Substitutions in a nanobody designed against a Gloeocapsopsis DUF559 protein

The starting design was a 118-residue nanobody (VHH), set against helices and neighbouring loops of a DUF559 domain-containing protein from Gloeocapsopsis. All structures and binding effects described here were computed, and none was measured.

Target sequence: MPALSDTYSTNIQHILSDALTSAGIEHIQNHCLDGYHFNFAFPGHKLIVEVDSNKYSGNLYKKAEQKADDQQRDARLNQLGYQVIRYSNQAVKNSTKGVVLSIQRHLLACQAQKTK

Starting nanobody: QVQLVESGGGLVQPGGSLRLSCVDSRSGFRLRLGNWYRQAPGKERELVAALFPLGDTYYADSVKGRFTISRDNAKNTVYLQMRDLKPEDTAVYYCNLRRLGSPKDAPWGQGTQVTVSS

Co-folded model of the target and the binder:
Amino acid sequence: MPALSDTYSTNIQHILSDALTSAGIEHIQNHCLDGYHFNFAFPGHKLIVEVDSNKYSGNLYKKAEQKADDQQRDARLNQLGYQVIRYSNQAVKNSTKGVVLSIQRHLLACQAQKTK
Amino acid sequence: QVQLVESGGGLVQPGGSLRLSCVDSRSGFRLRLGNWYRQAPGKERELVAALFPLGDTYYADSVKGRFTISRDNAKNTVYLQMRDLKPEDTAVYYCNLRRLGSPKDAPWGQGTQVTVSS
Repeated sequence: MPALSDTYSTNIQHILSDALTSAGIEHIQNHCLDGYHFNFAFPGHKLIVEVDSNKYSGNLYKKAEQKADDQQRDARLNQLGYQVIRYSNQAVKNSTKGVVLSIQRHLLACQAQKTK
Repeated sequence: QVQLVESGGGLVQPGGSLRLSCVDSRSGFRLRLGNWYRQAPGKERELVAALFPLGDTYYADSVKGRFTISRDNAKNTVYLQMRDLKPEDTAVYYCNLRRLGSPKDAPWGQGTQVTVSS
């Protein structure tokens, strides 16, 4: 997985986008919301999906810093009514169908909205 | 406007079977998630079964093993085969077909009544 580049990360996102399209799932890539850019968005379901690299694996300080940044961003999105779900590049590449099934179930749960 | 037609409901005894149908005349049928919901009097509408475009399924725990969802793309129809029906299955059943992830809500049809009683 080694010599990672911007092209490698983009290719992983294309793998997920193609899989979502094949499953009949509409999505927006590189969505801007409240000044943040997100890999995948489903605005009608208020769902954000991010594909995060493992580039800080084994570096406790950098990993902790990124976790804190993600928590701040997620808290802001939660205030806007959004749920954020993260998958690693490895999960998308090696378990693509599993990732798509997970996304489908989250979207399905959102779709089950009703009023009494 | 109304392009979804549910049918196949009726009165049936416990242990009986019914097959519900939902015809959708809109283009893009093959790409839509096929859903069946139900609403019993005084209860919230609940998702009963879903059929994803690539064939994966979801079933509510209360109906697993008794209900089967399927589709016929040539007839633009989604089916819900209900077996071993119980009084608790009494409800109005609604079909809902939308492309998953779409920002647009799909309209609800009138539904079809299923009544399970002795």

Numbering runs sequentially along each chain rather than by an antibody scheme. Binder Leu47 in the framework and Ala50, Phe52 and Tyr58 in CDR2 gathered around Leu108 on a target helix, while binder Pro53 and Leu54 rested on target Ala23. CDR3 reached from target Gln111 to the loop spanning Gly24 to Glu26. Each variant was made from the best design so far, called the parent, and all substitutions were in the binder.

The first variant was p.Arg98Gly, at a CDR3 arginine that lay against target Gln111 and hydrogen-bonded to it. With the glycine in place, the binder was predicted to underperform the parent. No reliable bound structure emerged. Glycine leaves no side chain to meet Gln111 and frees the backbone, so it may have loosened the loop.

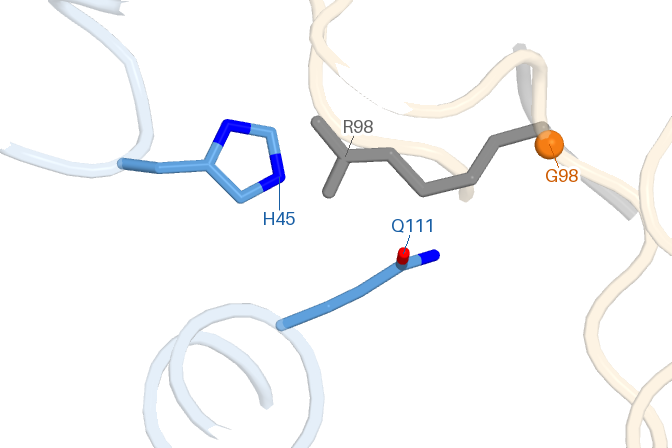
The p.Arg98Gly site near target His45 and Gln111, with the old side chain gray, the new one orange and target residues blue. Each close-up shows one of several predicted models, with close polar atoms joined by dashes; some don't hold up in repeat predictions, and the text doesn't count them.

In CDR1, p.Leu31Tyr replaced a leucine that only grazed target Gly24. Predicted affinity stood below that of the parent. The variant could not be placed with confidence, and so faint an original contact does little to explain the decline.

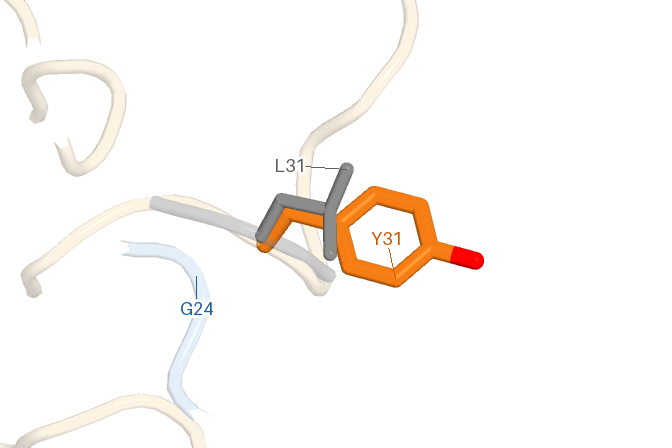
The p.Leu31Tyr variant laid onto the parent's pose, beside target Gly24.

Next came p.Thr57Gly + p.Asn96Arg + p.Ser102Thr. Thr57 had brushed target Arg105, Ser102 had brushed target Glu26 and His45, and Asn96 had no steady partner. The prediction was a decline from the parent. The binding arrangement was uncertain, and the loss could not be assigned to any one substitution.

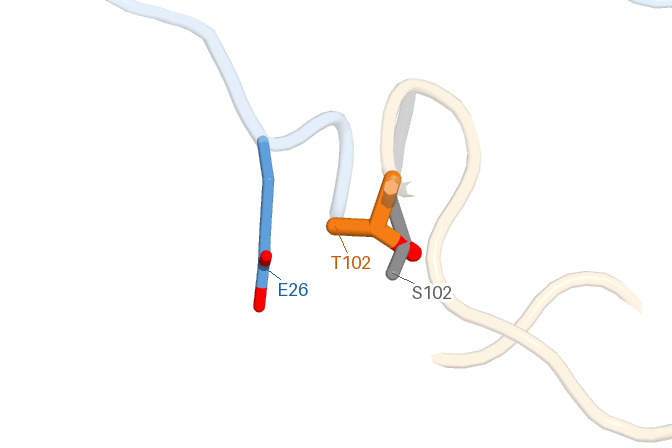
The p.Ser102Thr site with target Glu26.

The variant p.Arg98Lys + p.Arg99Ile + p.Ser102Met altered CDR3 alone. Arg98 had bonded to target Gln111, and Arg99 had hydrogen-bonded to the backbone of target Gly24 while lying against Glu26, which Ser102 also touched lightly. When these were introduced, modelled binding was weakened. No dependable pose was found. Removing several polar groups together may have been costly, but their effects were not separated.

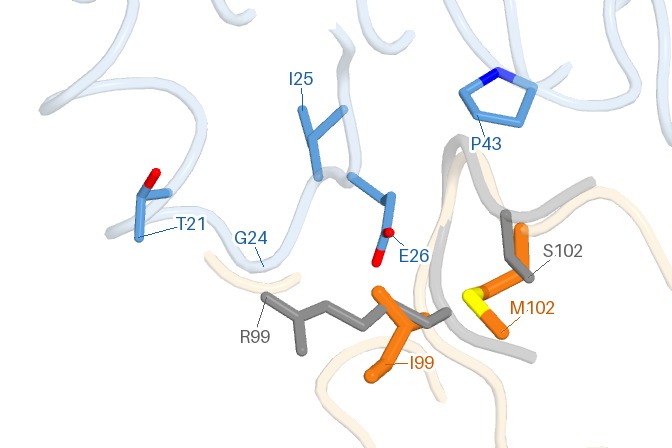
The p.Arg99Ile and p.Ser102Met sites near target Gly24, Ile25, Glu26 and Pro43.

The substitution p.Pro103Ser replaced a CDR3 proline in marginal contact with target Glu26 and Gly44. With serine in place, the binder was predicted to outbind the parent, and this variant became the new parent. Ser103 made no steady target contact here, so any benefit was probably indirect, perhaps a release of proline's constraint on the loop.

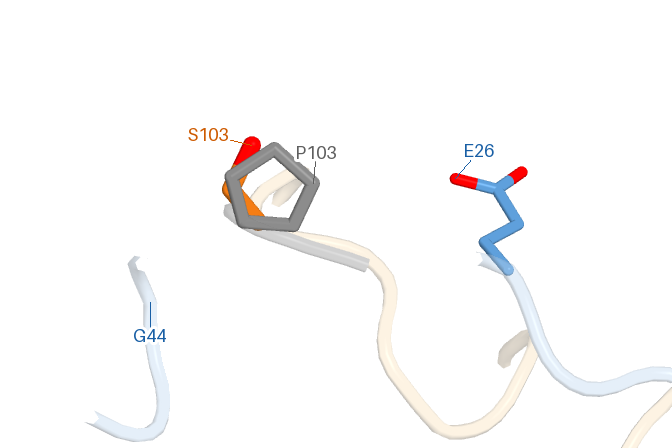
The p.Pro103Ser site with target Glu26 and Gly44.

In this parent, Leu31 sat against target Gly24, and p.Leu31Lys put a charged side chain there. Computed affinity stood far below that of the parent. The complex could not be modelled reliably. Glycine offers little more than backbone to lie against, which may suit a nonpolar neighbour better than a charge that needs solvation.

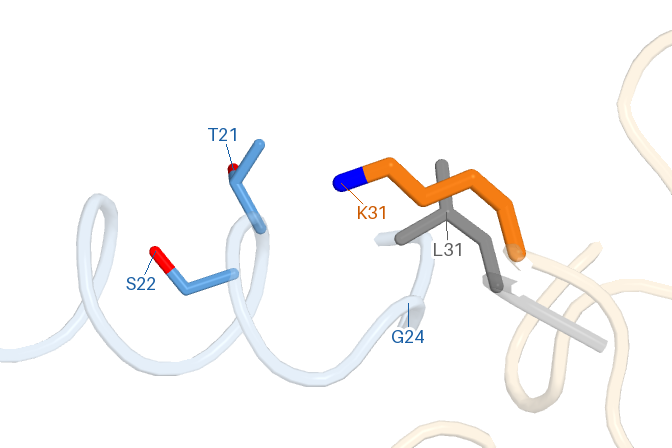
The p.Leu31Lys site near target Thr21, Ser22 and Gly24.

The variant p.Leu31Asn exchanged the same leucine, on target Gly24, for a neutral amide of similar size. The prediction was a steep decline from the parent. Again the pose was unresolved. Taken with lysine, this suggested that polarity, and not just charge, was unwelcome at this position.

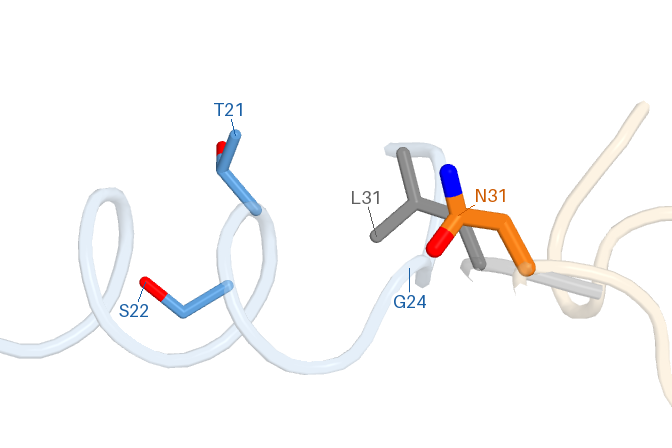
The p.Leu31Asn site near target Thr21, Ser22 and Gly24.

In p.Arg32Tyr + p.Arg98Pro + p.Asp105Glu, only Arg98 had a steady target contact, resting on Gln111, now without a hydrogen bond. When the set was introduced, predicted binding was greatly improved, and all three were carried forward. Pro98 still rested on Gln111, while Tyr32 and Glu105 had no lasting partners. Proline may have braced CDR3 where glycine would have slackened it, though the gain belonged to the combination. Arginine was evidently not required at this position.

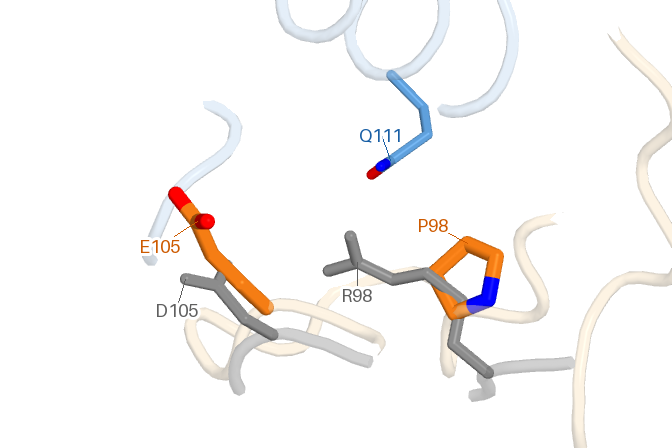
The p.Arg98Pro and p.Asp105Glu sites, with target Gln111.

The variant p.Asn96Asp + p.Ser102Gly + p.Ser103Asn followed. Ser102 now hydrogen-bonded to target Glu26, while Asn96 skimmed target Gln111 and Thr115, and Ser103 skimmed target Pro43 and Gly44. With these in place, the binder was predicted to underperform the parent badly. No trustworthy placement was obtained. Losing the hydroxyl that bonded to Glu26 is one possible cause, but either accompanying substitution could have contributed.

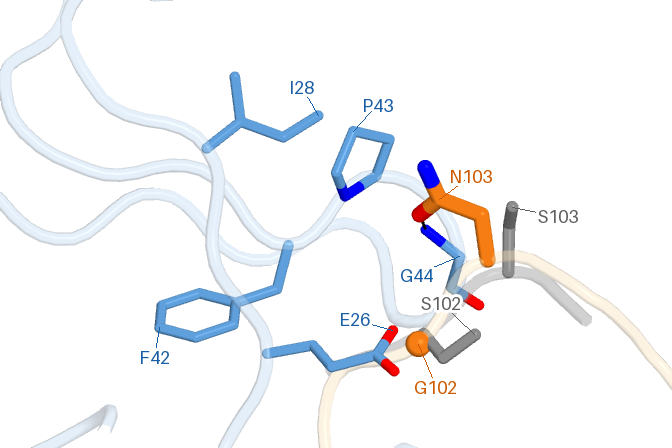
The p.Ser102Gly and p.Ser103Asn sites near target Glu26, Phe42, Pro43 and Gly44.

The variant p.Gly34Lys + p.Pro53Arg + p.Tyr58Phe + p.Arg99Ile was spread more widely. Gly34 had no steady partner, Pro53 lay on target Ala23, and Tyr58 lay on target Leu108. Arg99 formed a salt bridge with target Glu26 and a hydrogen bond to the Gly24 backbone. Predicted affinity stood above that of the parent, and the whole set was kept.

Arg53 retained the Ala23 contact and added a hydrogen bond to the backbone of target Ser22, plausibly because carbonyls near a helix end are free to accept one. Phe58 stayed on Leu108, Lys34 made no steady contact, and Ile99 only grazed Gly24 and Glu26. Binder Leu31 eased off Gly24, and hydrogen bonds from binder Tyr37 to target Thr115 and from binder Ser102 to Glu26 were lost. The salt bridge was thus dispensable in this combination, although no single substitution could be credited.

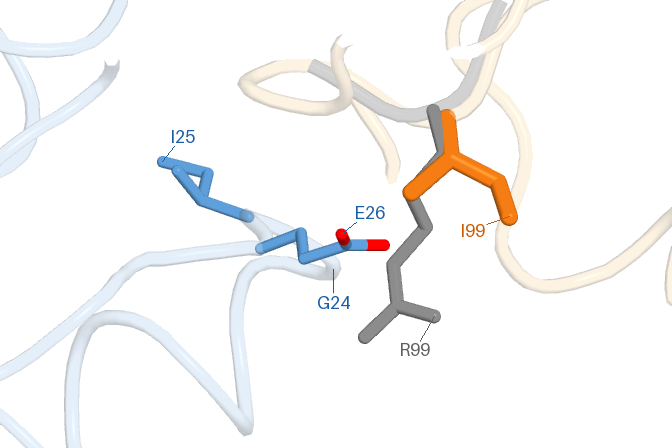
The p.Arg99Ile site with target Gly24, Ile25 and Glu26.

Next was p.Ala50Ser + p.Leu100Lys + p.Ser103Thr. Ala50 had touched target Leu108. Leu100 had nestled against target Ile25, Gln104 and Leu107, with a backbone-to-backbone hydrogen bond to Glu26, and Ser103 now bonded to the backbone of target Gly44. The computed result was a large decline from the parent. The variant had no well-defined pose. Putting a charge into the largely hydrophobic site of Leu100 is a likely cause, though it was not tested alone.

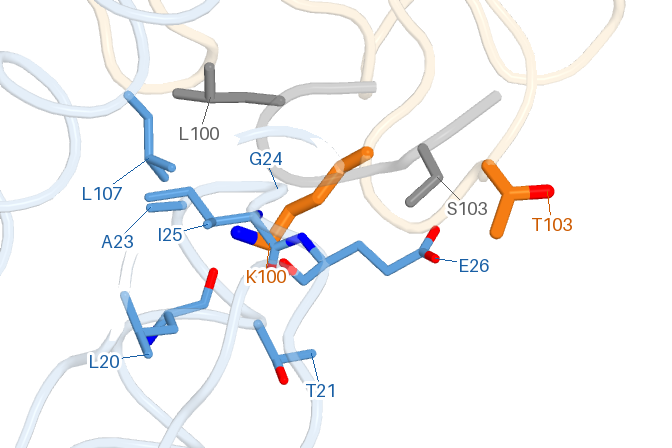
The p.Leu100Lys and p.Ser103Thr variant laid onto the parent's pose, near target Ile25, Glu26 and Leu107.

The substitution p.Phe52His changed a CDR2 ring that lay across target Gln104 and Leu108. When it was introduced, predicted binding was much weakened. His52 kept Leu108 but lost Gln104. Binder Leu47 came away from target Leu108 and Ala112, and binder Ala50 from Leu108, although binder Leu33 moved onto it. The smaller, more polar ring apparently could not hold the hydrophobic cluster together.

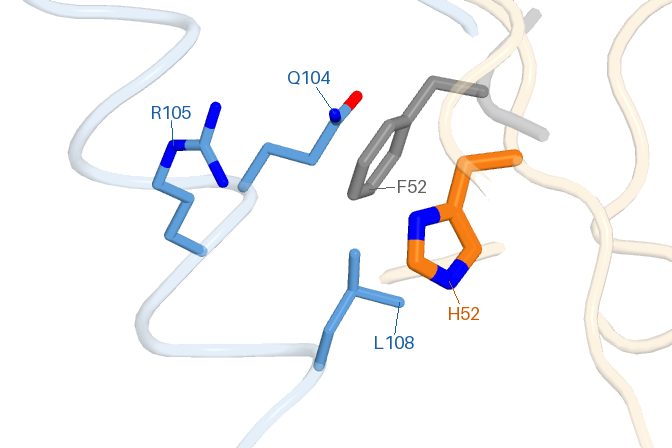
The p.Phe52His site with target Gln104, Arg105 and Leu108.

In CDR3, p.Gly101Tyr replaced a glycine in light contact with target Glu26, Phe42, His45 and Leu107. With tyrosine in place, the binder was predicted to fall far short of the parent. Its position on the target was uncertain. There was probably no room for a ring among those neighbours, or the loop needed a backbone shape that glycine adopts most easily.

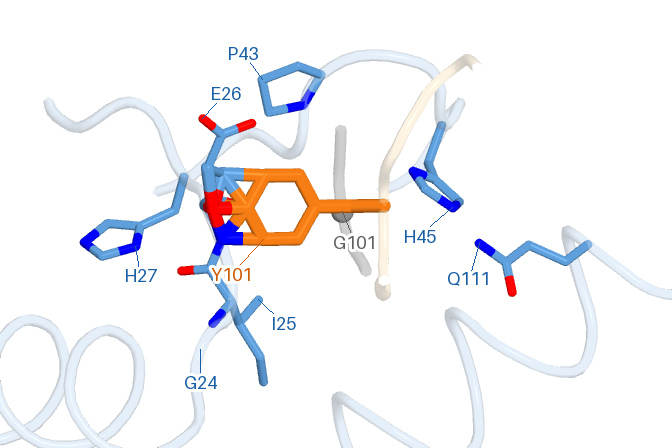
The p.Gly101Tyr site near target Glu26, Pro43, His45 and Gln111.

The variant p.Leu31Trp + p.Leu54Ile + p.Phe58Gln changed residues that had, respectively, grazed target Gly24, lain on target Ser22 and Ala23, and lain on target Leu108. Predicted affinity stood about level with that of the parent, which was retained. Trp31 covered Ser22 and Gly24, Ile54 shifted to target Ala23, Leu101 and Gln104, and Gln58 still met Leu108. Binder Ser102 regained its bond to target Glu26, while Arg53 lost its bond to Ser22. Gains and losses may have cancelled. The accommodation of tryptophan argued against size alone as the problem with tyrosine at position 31.

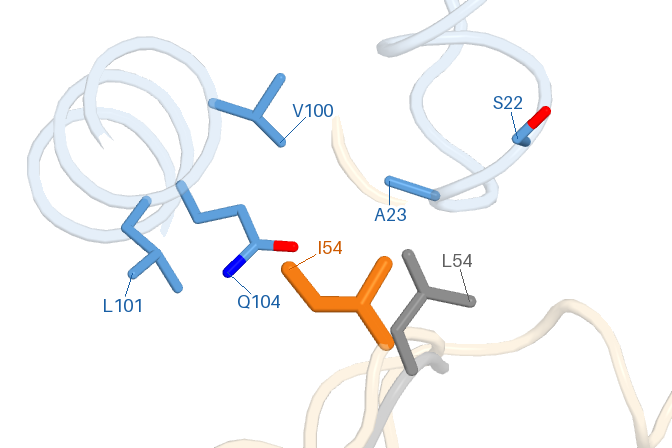
The p.Leu54Ile site near target Ser22, Ala23, Leu101 and Gln104.

The variant p.Arg53Pro + p.Phe58Tyr + p.Lys104Glu restored two starting residues and reversed a CDR3 charge. Arg53 had bonded to target Ser22 and touched Ala23, Phe58 had touched target Leu108, and Lys104 had no steady partner. The prediction was a sharp decline from the parent. Pro53 and Tyr58 kept the Ala23 and Leu108 contacts, and Glu104 found no partner. Hydrogen bonds to the target backbone at Ser22 and, from binder Ser103, at Gly44 disappeared, although Leu31 settled on target Gly24 and Ser102 bonded to target Glu26. The lost bonds may have mattered, but so might placing an acid on a loop near Glu26.

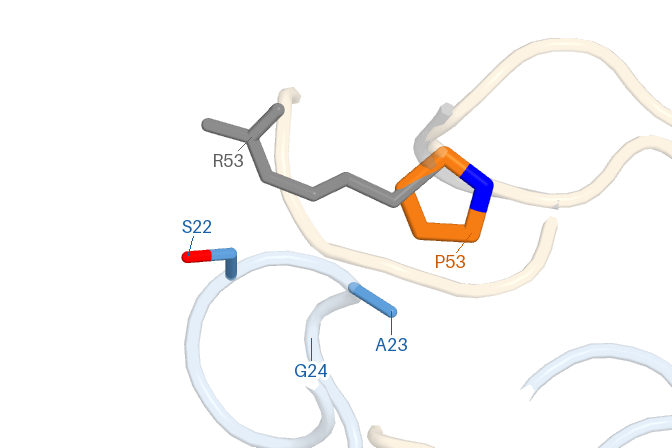
The p.Arg53Pro site with target Ser22, Ala23 and Gly24.

The substitution p.Leu100Val shortened the side chain that met target Ile25, Gln104 and Leu107. When it was introduced, modelled binding was greatly weakened. Val100 kept Ile25, Leu107 and the backbone bond to target Glu26, and binder Ser102 gained a bond to Glu26, but Gln104 was no longer reached. The site seemed to need leucine's length as well as its hydrophobicity.

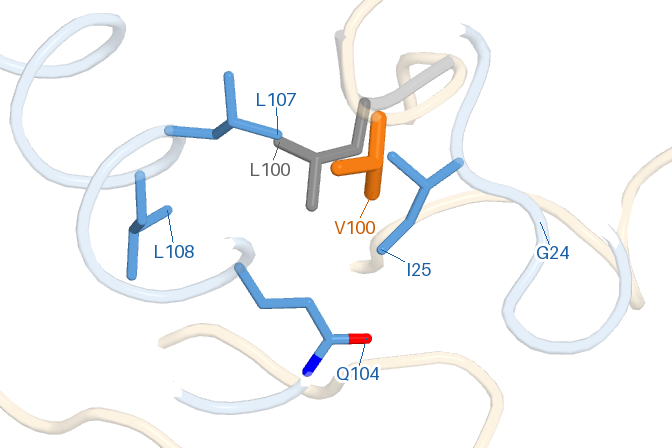
The p.Leu100Val site among target Ile25, Gln104, Leu107 and Leu108.

The best design overall carried p.Arg32Tyr + p.Gly34Lys + p.Pro53Arg + p.Tyr58Phe + p.Arg98Pro + p.Arg99Ile + p.Pro103Ser + p.Asp105Glu. It was predicted to bind far better than the starting design, with a confidently modelled interface.

Final nanobody: QVQLVESGGGLVQPGGSLRLSCVDSRSGFRLYLKNWYRQAPGKERELVAALFRLGDTFYADSVKGRFTISRDNAKNTVYLQMRDLKPEDTAVYYCNLPILGSSKEAPWGQGTQVTVSS

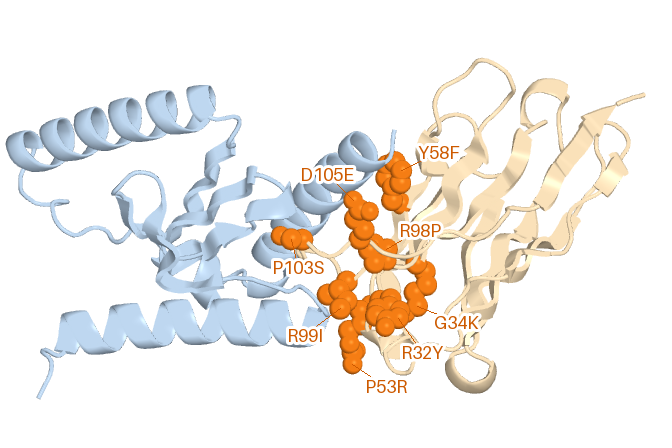
The final complex, with the target pale blue, the binder pale orange and side chains that differ from the start shown as orange spheres.

For this target, the predictions favored hydrophobic cover over the helix face bearing Gln104, Leu107 and Leu108. Binder Phe52 and Leu100 had the clearest support, since even modest substitutions at either were costly. Binder Leu47, Ala50 and Phe58 completed the cluster on target Leu108, while framework Tyr37 and Trp108 met target Thr115 and framework Glu44 paired with target Lys116.

In CDR3, the predictions favored glycine at 101, serine at 103 and, on evidence from combinations only, proline at 98 and serine at 102. Hydrogen bonds to the target backbone, from Arg53 to Ser22, Leu100 to Glu26 and Ser103 to Gly44, accompanied the best design, whereas a salt bridge to Glu26 was not needed. The choices to avoid were a polar side chain at binder position 31, a smaller polar ring at 52, glycine at 98, a shorter or probably a charged side chain at 100, and bulk at 101.